A phenylalanine on a beta strand lies at the heart of this binding site, with further hydrophobic side chains nearby and several arginines around them. The site belongs to a GIY-YIG domain-containing protein from Candidatus Pacearchaeota, and the sequence used may be a single domain of that protein. The binder is a nanobody of 125 residues. All structures and outcomes described here are model predictions that have not been checked by experiment.

Target sequence: MAWGRKKSGSVYFLRSTRANGAKQTYTGSTTRSVSTRLGEHKKSIGTKKSWVGRGTGVRLIGSFPSKNPRKAEATIKMRRRERFGY

Starting nanobody: QVQLQESGGGLVQAGGSLRLSCAASGRDFSYANIGWFRQAPGKEREFVAAISSSGGSTKYVDSVKGRFTISRDNSKNTVYLEMNSLKPEDTAVYYCGATYFEDLDDVVEENIFYWGQGTQVTVSS

Predicted starting complex, target first:
């Protein structure tokens, strides 16, 4: 076991429909089940409380398990930013 | 974190065969869909073939159907592209790419999270 805090979970990817109709990818992580977290995102649709909630729809397009989901999420976000310049 | 390295490229005469390998390091490989792409000089990188993370599903561009076979061995963290009946039009740098999006229709350049460095395939007439 590595030193420090360990929380297994998943990195997941959503396709969000934005208010203007555009499709965009959301990357997230969770230490709970992906289905539980997806349900929370879906319930947020139409609210102003989150980026996903400011959209009009969302669906899961992929996930993978990780022993350190926050680090894995950050790595994925950095790789996408480096590749696409965001 | 995943690093991909292609190998197996080279010079071959038309009608010949090559087998490309895409070797991965990292703990996430078995959850990734893998695609092969190719880029000829002066052209955009184009999709060639994809394989699902389990190896249970494959997809090919029409021009290589019946000639190319994609496969994977997750115990070796490796994906293969067996290329037969090669034509001069197959000349390109071949890249493997990984995505965690589950649909093989999403194995497209903009959805690739990790790319290899490429291996040159040259098919002489």
């Amino acid at each position: 076991m590595a030193w420090g805090r360990k929380k297994s979970g998943s990195v997941y990817f959503l396709r969000s429909t934005r208010a203007n109709g555009a499709k965009q990818t959301y990357t997230g992580s969770t230490t709970r089940s992906v289905s539980t977290r997806l349900g929370e995102h879906k319930k947020s649709i139409g609210t102003k409380k989150s980026w996903v909630g400011r959209g009009t729809g969302v669906r899961l397009i992929g996930s993978f398990p990780s022993k350190n989901p926050r680090k894995a999420e950050a790595t994925i976000k950095m790789r996408r930013r480096e590749r696409f310049g965001y | 974190q995943v690093q991909l390295q292609e190998s197996g490229g080279g010079l071959v005469q038309a009608g010949g065969s090559l087998r490309l390998s895409c070797a991965a390091s990292g703990r996430d490989f078995s959850y990734a869909n893998i695609g092969w792409f190719r880029q000829a000089p002066g052209k955009e990188r184009e999709f060639v073939a994809a394989i699902s993370s389990s190896g249970g599903s494959t997809k090919y561009v029409d021009s290589v159907k019946g000639r190319f076979t994609i496969s994977r061995d997750n115990s070796k963290n490796t994906v293969y592209l067996e290329m037969n009946s090669l034509k001069p039009e197959d000349t390109a740098v071949y890249y493997c790419g990984a995505t965690y999006f589950e649909d093989l229709d999403d194995v497209v350049e903009e959805n690739i999270f990790y790319w290899g460095q490429g291996t040159q395939v040259t098919v002489s007439s």

Numbering is sequential along each chain and follows no antibody scheme. Swaps always refer to the nanobody, and target residues are identified as such.

In the starting model, CDR3 supplies most of the interface. Its Tyr100, Phe101 and Phe113 gather around target Phe13, while Glu102 forms a backbone-to-backbone hydrogen bond with target Ile61. Asp106 and Glu109 of the same loop form salt bridges with target Arg15 and Arg83, respectively, and CDR1 lies over target Phe64 and Pro65. Each design is made from the running best and compared with it, beginning with this sequence.

With Y31R/Y114D, predicted binding is greatly reduced. Tyr31 in CDR1 rests on target Phe64 and Pro65, and Tyr114 in CDR3 lies against target Ile76 and Arg79. Once both carry a charge, the nanobody can no longer be placed reliably. Losing two rings from largely nonpolar contacts is a plausible cause, though their shares cannot be separated.

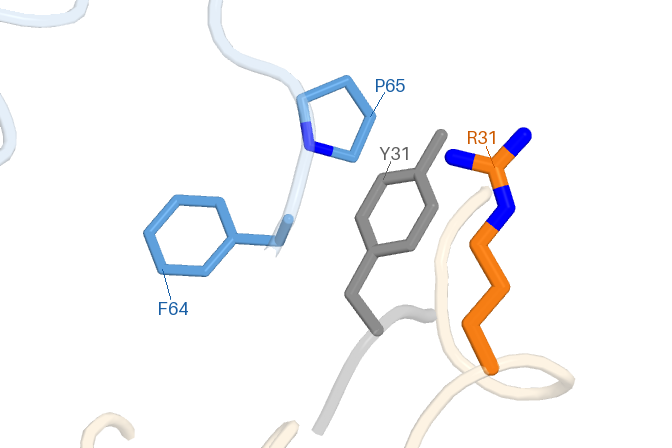
Y31R beside target Phe64 and Pro65, with the old side chain in gray, the new one in orange and target residues in blue. These views use one predicted model apiece and draw its polar contacts as dashes; the text counts only contacts that most of the models share.

Y100S/Y114K is predicted to be very harmful. Tyr100 in CDR3 spans target Phe13, Phe64 and Ile76, a surface that serine is too small to cover. Lysine at 114 would also bring a positive charge toward target Arg79. The model finds no dependable binding arrangement, and either swap could be responsible.

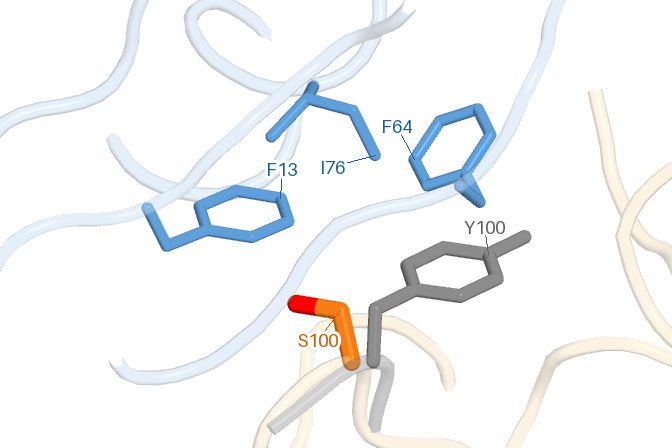
Y100S with target Phe13, Phe64 and Ile76, the variant overlaid on the earlier design's pose.

The F101L/E110S design is a poorer predicted binder. In CDR3, Phe101 touches target Phe13 and Ile61, and Glu110 leans on target Phe84. Leucine keeps the hydrophobic character but lacks a flat ring, and serine has a shorter reach than glutamate. Both could loosen the fit, but the resulting complex is too uncertain to show which contact suffers.

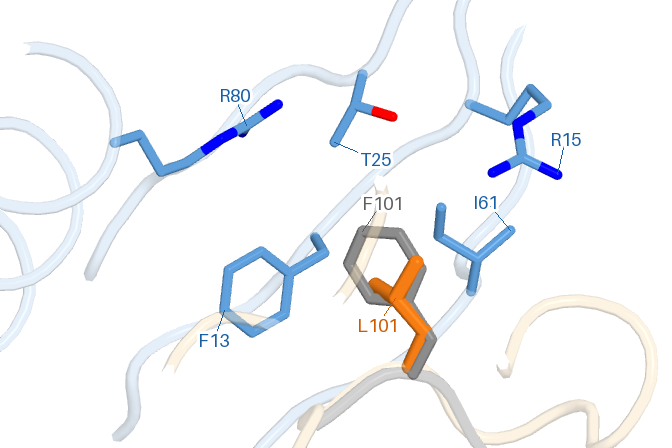
F101L among target Phe13, Arg15, Thr25, Ile61 and Arg80.

E109S/Y114L is predicted to bind more weakly. Glu109 holds target Arg83 through a salt bridge and a backbone hydrogen bond, and serine cannot supply the charge. Leucine at 114 offers target Ile76 and Arg79 a smaller surface than tyrosine does. No reliable pose emerges. Every replacement of Tyr114 so far has come with a second swap, so its own importance is unresolved.

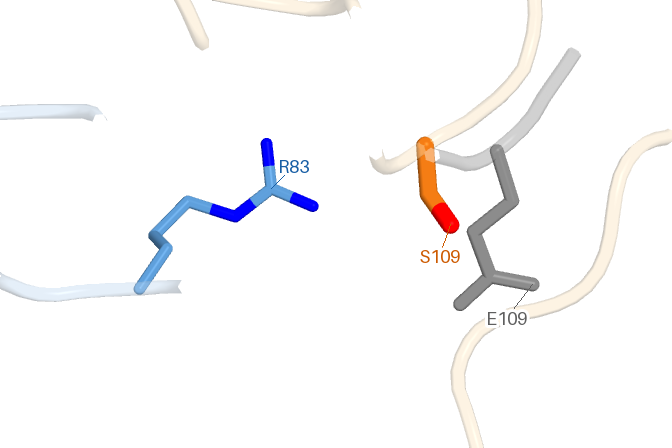
E109S next to target Arg83.

D28Y leaves predicted binding essentially unchanged. Asp28 in CDR1 contacts target Phe64, whereas the tyrosine settles against target Pro65 and Ser66. One contact appears to be traded for another of similar worth. The swap is not kept, and the starting sequence remains the running best.

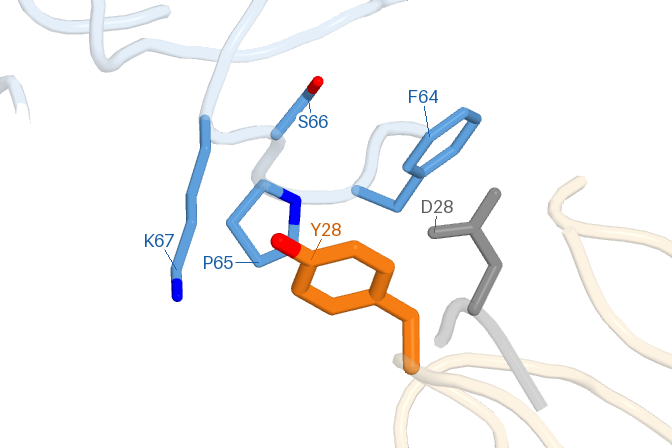
D28Y alongside target Phe64, Pro65, Ser66 and Lys67.

F113W on its own is predicted to be harmful. Phe113 in CDR3 fits against target Phe13 and Ile76, and with tryptophan there the model cannot settle on a complex. Since the side chain is still aromatic, the likely difficulty is size or shape: the double ring may not fit the space that phenylalanine occupies.

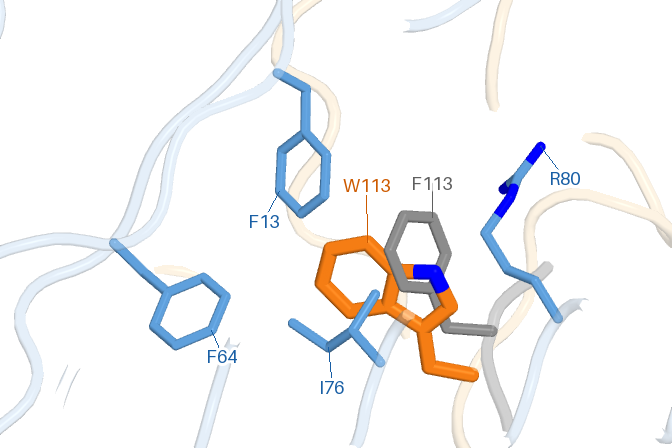
F113W with target Phe13, Phe64, Ile76 and Arg80.

With F101Y, predicted binding is improved. The tyrosine keeps the contacts that phenylalanine makes with target Phe13 and Ile61, while framework Trp115 loses its contact with target Arg83. An added hydroxyl may suit a hydrophobic patch with polar surroundings, but no new hydrogen bond appears, so the contacts do not explain the gain. This design becomes the running best.

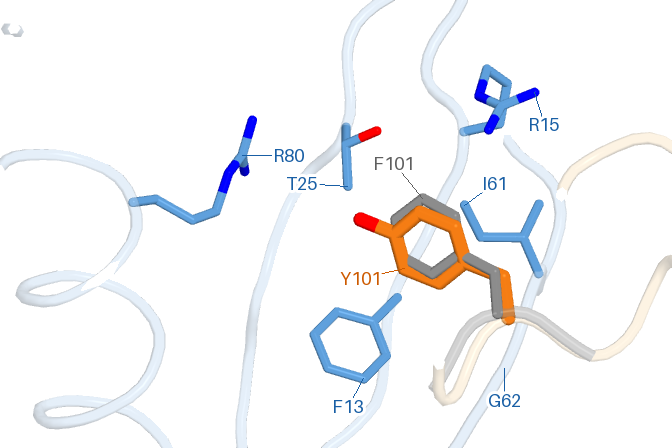
F101Y among target Phe13, Arg15, Thr25, Ile61, Gly62 and Arg80.

The E102Q design is predicted to bind more tightly. Glutamine preserves both the backbone pairing and the packing with target Ile61, and it also reaches target Gly62. Glu102 has no salt bridge to lose, and a neutral amide may lie more comfortably than a carboxylate along this uncharged stretch of strand. Gln102 joins Tyr101 in the running best.

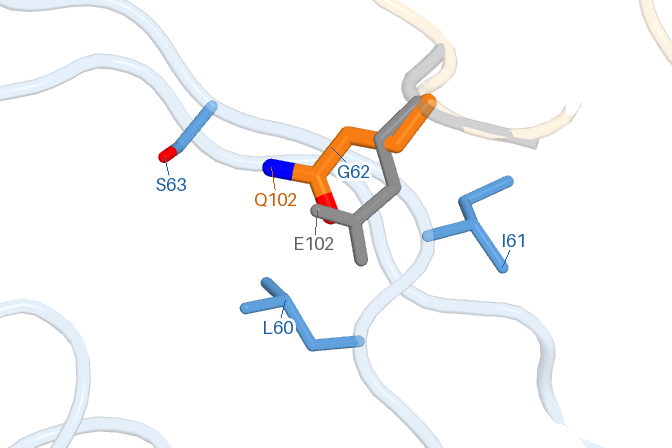
E102Q beside target Leu60, Ile61, Gly62 and Ser63.

D28Y/Y101F is a much poorer predicted binder. Asp28 only grazes target Phe64 in the running best, whereas Tyr28 contacts target Phe64, Pro65 and Ser66. Phe101 meets target Phe13 and Ile61 just as the tyrosine does. These contacts give no reason for so large a loss. The earlier single swaps point toward the reversal at 101, although it is not isolated here.

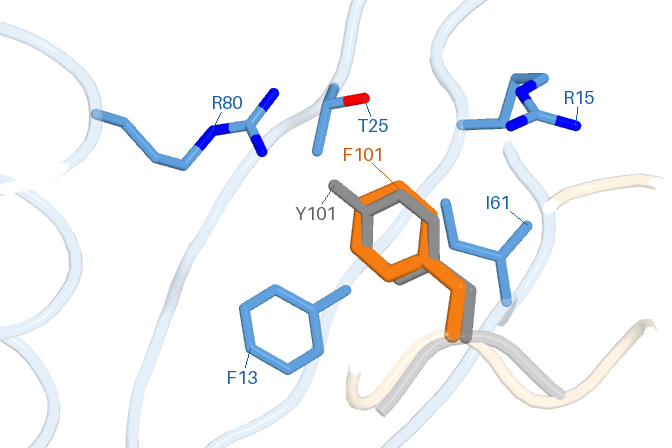
Y101F with target Phe13, Arg15, Thr25, Ile61 and Arg80.

D28Y/A32L is predicted to be helpful. Tyr28 replaces the marginal contact between Asp28 and target Phe64 with a ring resting on target Pro65, a common pairing for aromatic side chains. Position 32, also in CDR1, has no lasting contact with the target as either alanine or leucine. D28Y alone made no difference in an earlier background, so leucine may help by shaping the loop, but this is not tested separately. Both swaps are carried forward.

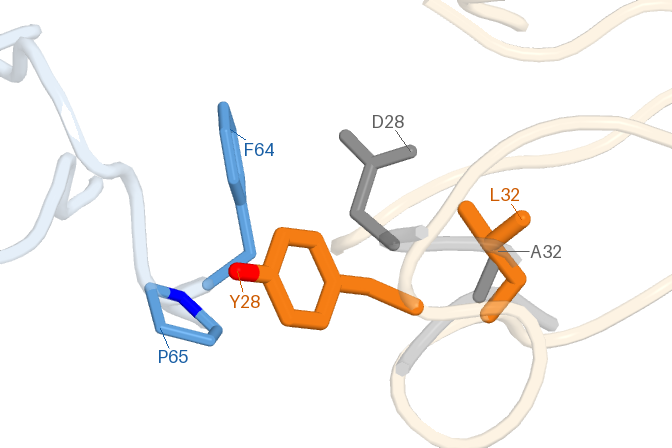
D28Y and A32L near target Phe64 and Pro65.

Predicted binding is sharply reduced by Y100M/I112V. In the running best, Tyr100 lies on target Phe13 and Phe64, and Ile112 in CDR3 has a backbone hydrogen bond with target Arg83. The variant yields no trustworthy pose. Valine could in principle keep a backbone bond, which makes the exchange of a rigid ring for flexible methionine the likelier cause, without proving it.

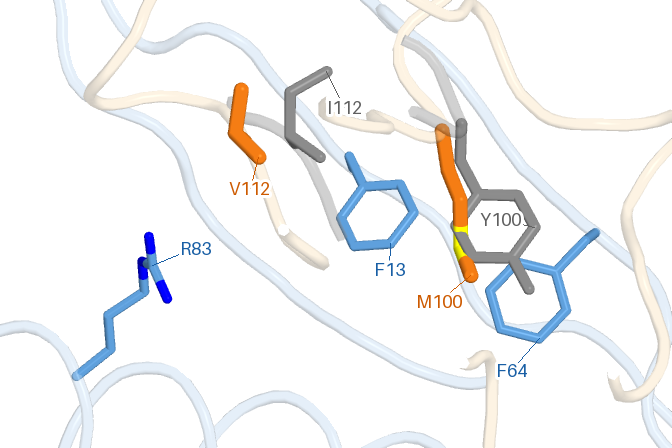
Y100M and I112V with target Phe13, Phe64 and Arg83.

N111Y is predicted to be harmless, with binding about the same. Asn111 in CDR3 only brushes target Arg15. The tyrosine instead contacts target Thr25, which binder Tyr101 now also touches. The added contact brings no evident benefit, and the running best keeps its asparagine.

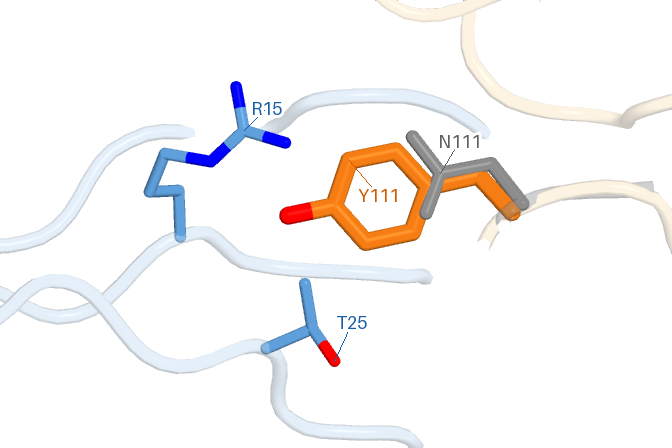
N111Y near target Arg15 and Thr25.

The N33S/E110F design is a better predicted binder. At this stage Glu110 has a backbone hydrogen bond with target Arg80. Phenylalanine retains that bond and lays its ring against target Phe84 on the helix, while binder Gln102 gives up its packing against target Ile61. Neither asparagine nor serine at 33 in CDR1 makes steady contact. The new aromatic pair is an attractive explanation, though an indirect effect of Ser33 remains possible. Both swaps enter the running best.

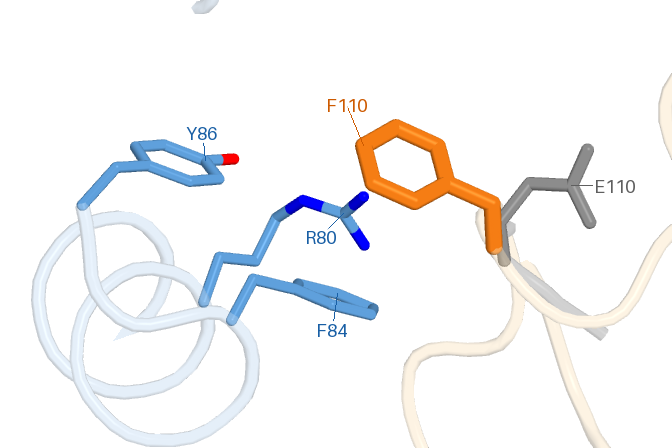
E110F beside target Arg80, Phe84 and Tyr86.

Y101F/F110L is predicted to bind more weakly. Phe101 keeps target Phe13 and Ile61 and adds target Thr25. Leu110 still touches target Phe84, but the backbone hydrogen bond with target Arg80 disappears. The result is consistent with preferences for tyrosine at 101 and an aromatic ring at 110, without distinguishing between them.

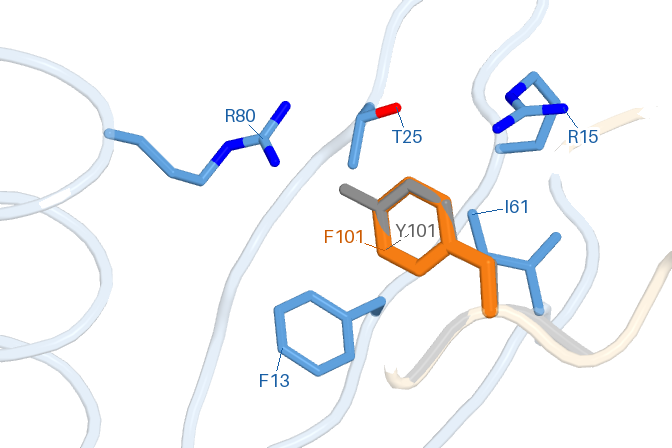
Y101F among target Phe13, Arg15, Thr25, Ile61 and Arg80.

The single swap Y100I greatly reduces predicted binding. Tyr100 bridges target Phe13 and Phe64, whereas isoleucine keeps Phe13 and exchanges Phe64 for target Ile76. Other CDR3 contacts shift as well. Tyr101 gains target Thr25, and Phe113 gains packing and a backbone hydrogen bond with target Arg79. However, Glu109 loses its backbone bond with target Arg83, and Phe110 lets go of target Arg80 and Phe84. Hydrophobicity alone seems insufficient at 100, where a broad ring may both cover the two phenylalanines and position the rest of the loop.

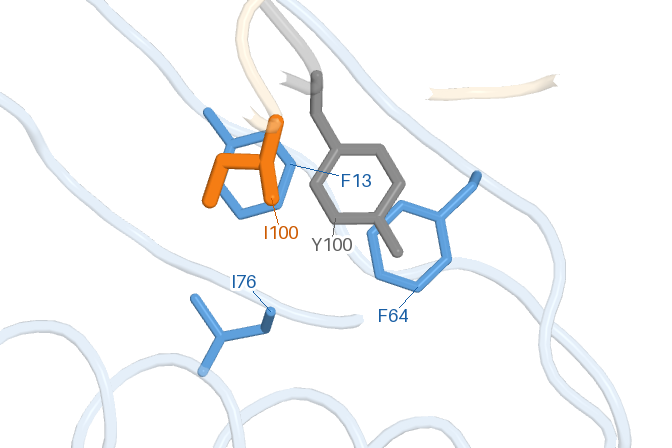
Y100I with target Phe13, Phe64 and Ile76.

Y31L/Y100W improves predicted binding. Trp100 spans the same target Phe13 and Phe64 with a larger aromatic face. Leu31 keeps target Phe64 but no longer reaches target Pro65, and binder Phe110 now also lies against target Arg80. The smaller residue at 31 may make room for the larger one at 100, since both meet the same target ring. Neither is tested alone, so the gain belongs to the pair, which is adopted into the running best.

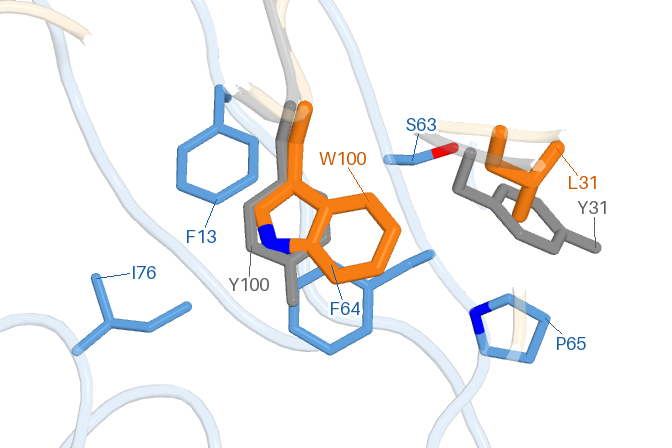
Y100W and Y31L with target Phe13, Ser63, Phe64, Pro65 and Ile76.

R27W/D106K is predicted to be severely harmful. Arg27 in CDR1 sits near the like charge of target Lys67, and tryptophan would remove that repulsion while adding bulk. Lysine at 106, however, replaces the salt bridge to target Arg15 with a pairing of positive charges. The model no longer places the nanobody with confidence. The charge reversal is the more obvious suspect, but the effect of Trp27 alone is unknown.

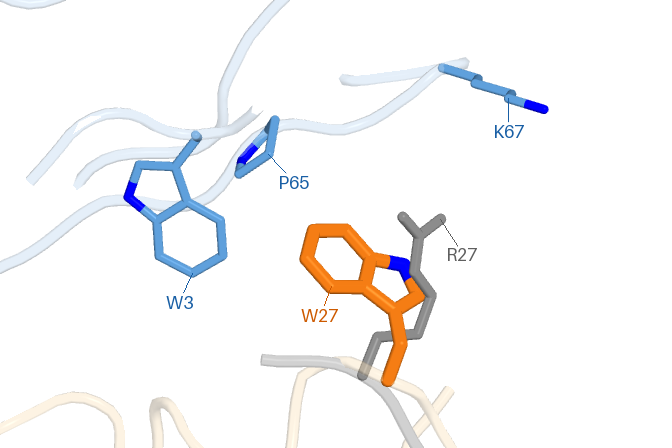
R27W near target Trp3, Pro65 and Lys67.

With E109Q, predicted binding is reduced. Glu109 has a backbone hydrogen bond with target Arg83, whereas glutamine makes no persistent contact. Neighboring Phe110 also loses its hold on target Arg80 and Phe84, although framework Trp115 regains target Arg83. The earlier salt bridge at 109 is not evident in the running best, yet the negative charge may still help draw this part of CDR3 toward the arginine-rich helix. That would also fit the loss seen with E109S/Y114L.

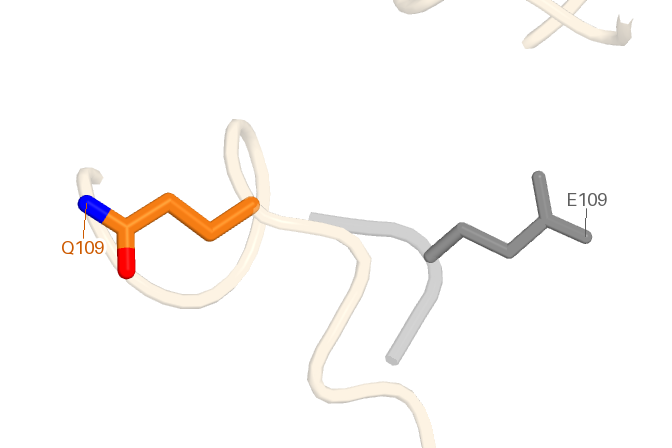
E109Q with the old binder overlaid on the new pose, where no target residue is close enough to be drawn.

The Y101F/F110E design is a poorer predicted binder. Phe101 again contacts target Phe13, Thr25 and Ile61, and binder Leu31 picks up target Pro65. Glu110 stays against target Phe84 but loses the packing and backbone hydrogen bond that phenylalanine has with target Arg80, and it forms no salt bridge in return. Both swaps undo parts of earlier gains, and either may contribute to the loss.

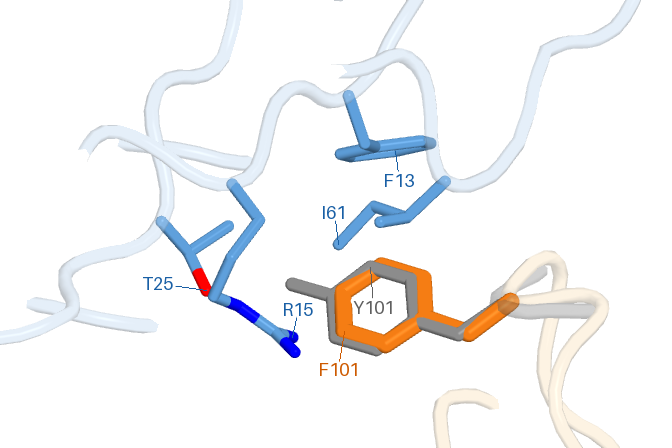
Y101F with target Phe13, Arg15, Thr25 and Ile61.

The best design overall is the one produced by Y31L/Y100W. It differs from the start by D28Y/Y31L/A32L/N33S/Y100W/F101Y/E102Q/E110F and is a far better predicted binder, with a confidently modelled interface. In that model, framework Gln1 also forms a hydrogen bond with target Arg79.

Final nanobody: QVQLQESGGGLVQAGGSLRLSCAASGRYFSLLSIGWFRQAPGKEREFVAAISSSGGSTKYVDSVKGRFTISRDNSKNTVYLEMNSLKPEDTAVYYCGATWYQDLDDVVEFNIFYWGQGTQVTVSS

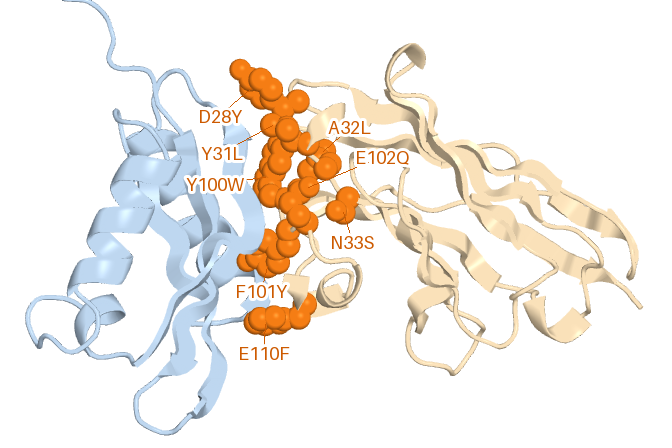
The whole final complex, with the target in pale blue, the binder in pale orange and the side chains that differ from the start as orange spheres.

For this target, the predictions favor a cluster of aromatic CDR3 side chains around target Phe13, each suited to its own space. Position 100 needs a broad ring that also reaches target Phe64, either tyrosine or, paired with Leu31, tryptophan. Position 101 does best with tyrosine against target Ile61, and position 113 prefers phenylalanine to tryptophan against target Ile76. Beside this core, the models favor neutral glutamine at 102, with its backbone paired to the target strand, and phenylalanine at 110 against target Arg80 and Phe84. In CDR1, Tyr28 and Leu31 cover target Pro65 and Phe64, although their benefit, like that of Phe110, is seen only in combined swaps.

Acidic side chains are favored at particular places: Asp106 opposite target Arg15, and Glu109 near target Arg83, where binder Ile112 also makes a backbone hydrogen bond. The predictions argue against small or aliphatic residues at 100, removing the hydroxyl at 101, enlarging 113 and neutralizing 109. With less certainty, they also discourage a positive charge at 106 and charged replacements for the tyrosines at 31 and 114. Extra contact is not enough in itself, as tyrosine at 111 touches more of the target without improving predicted binding.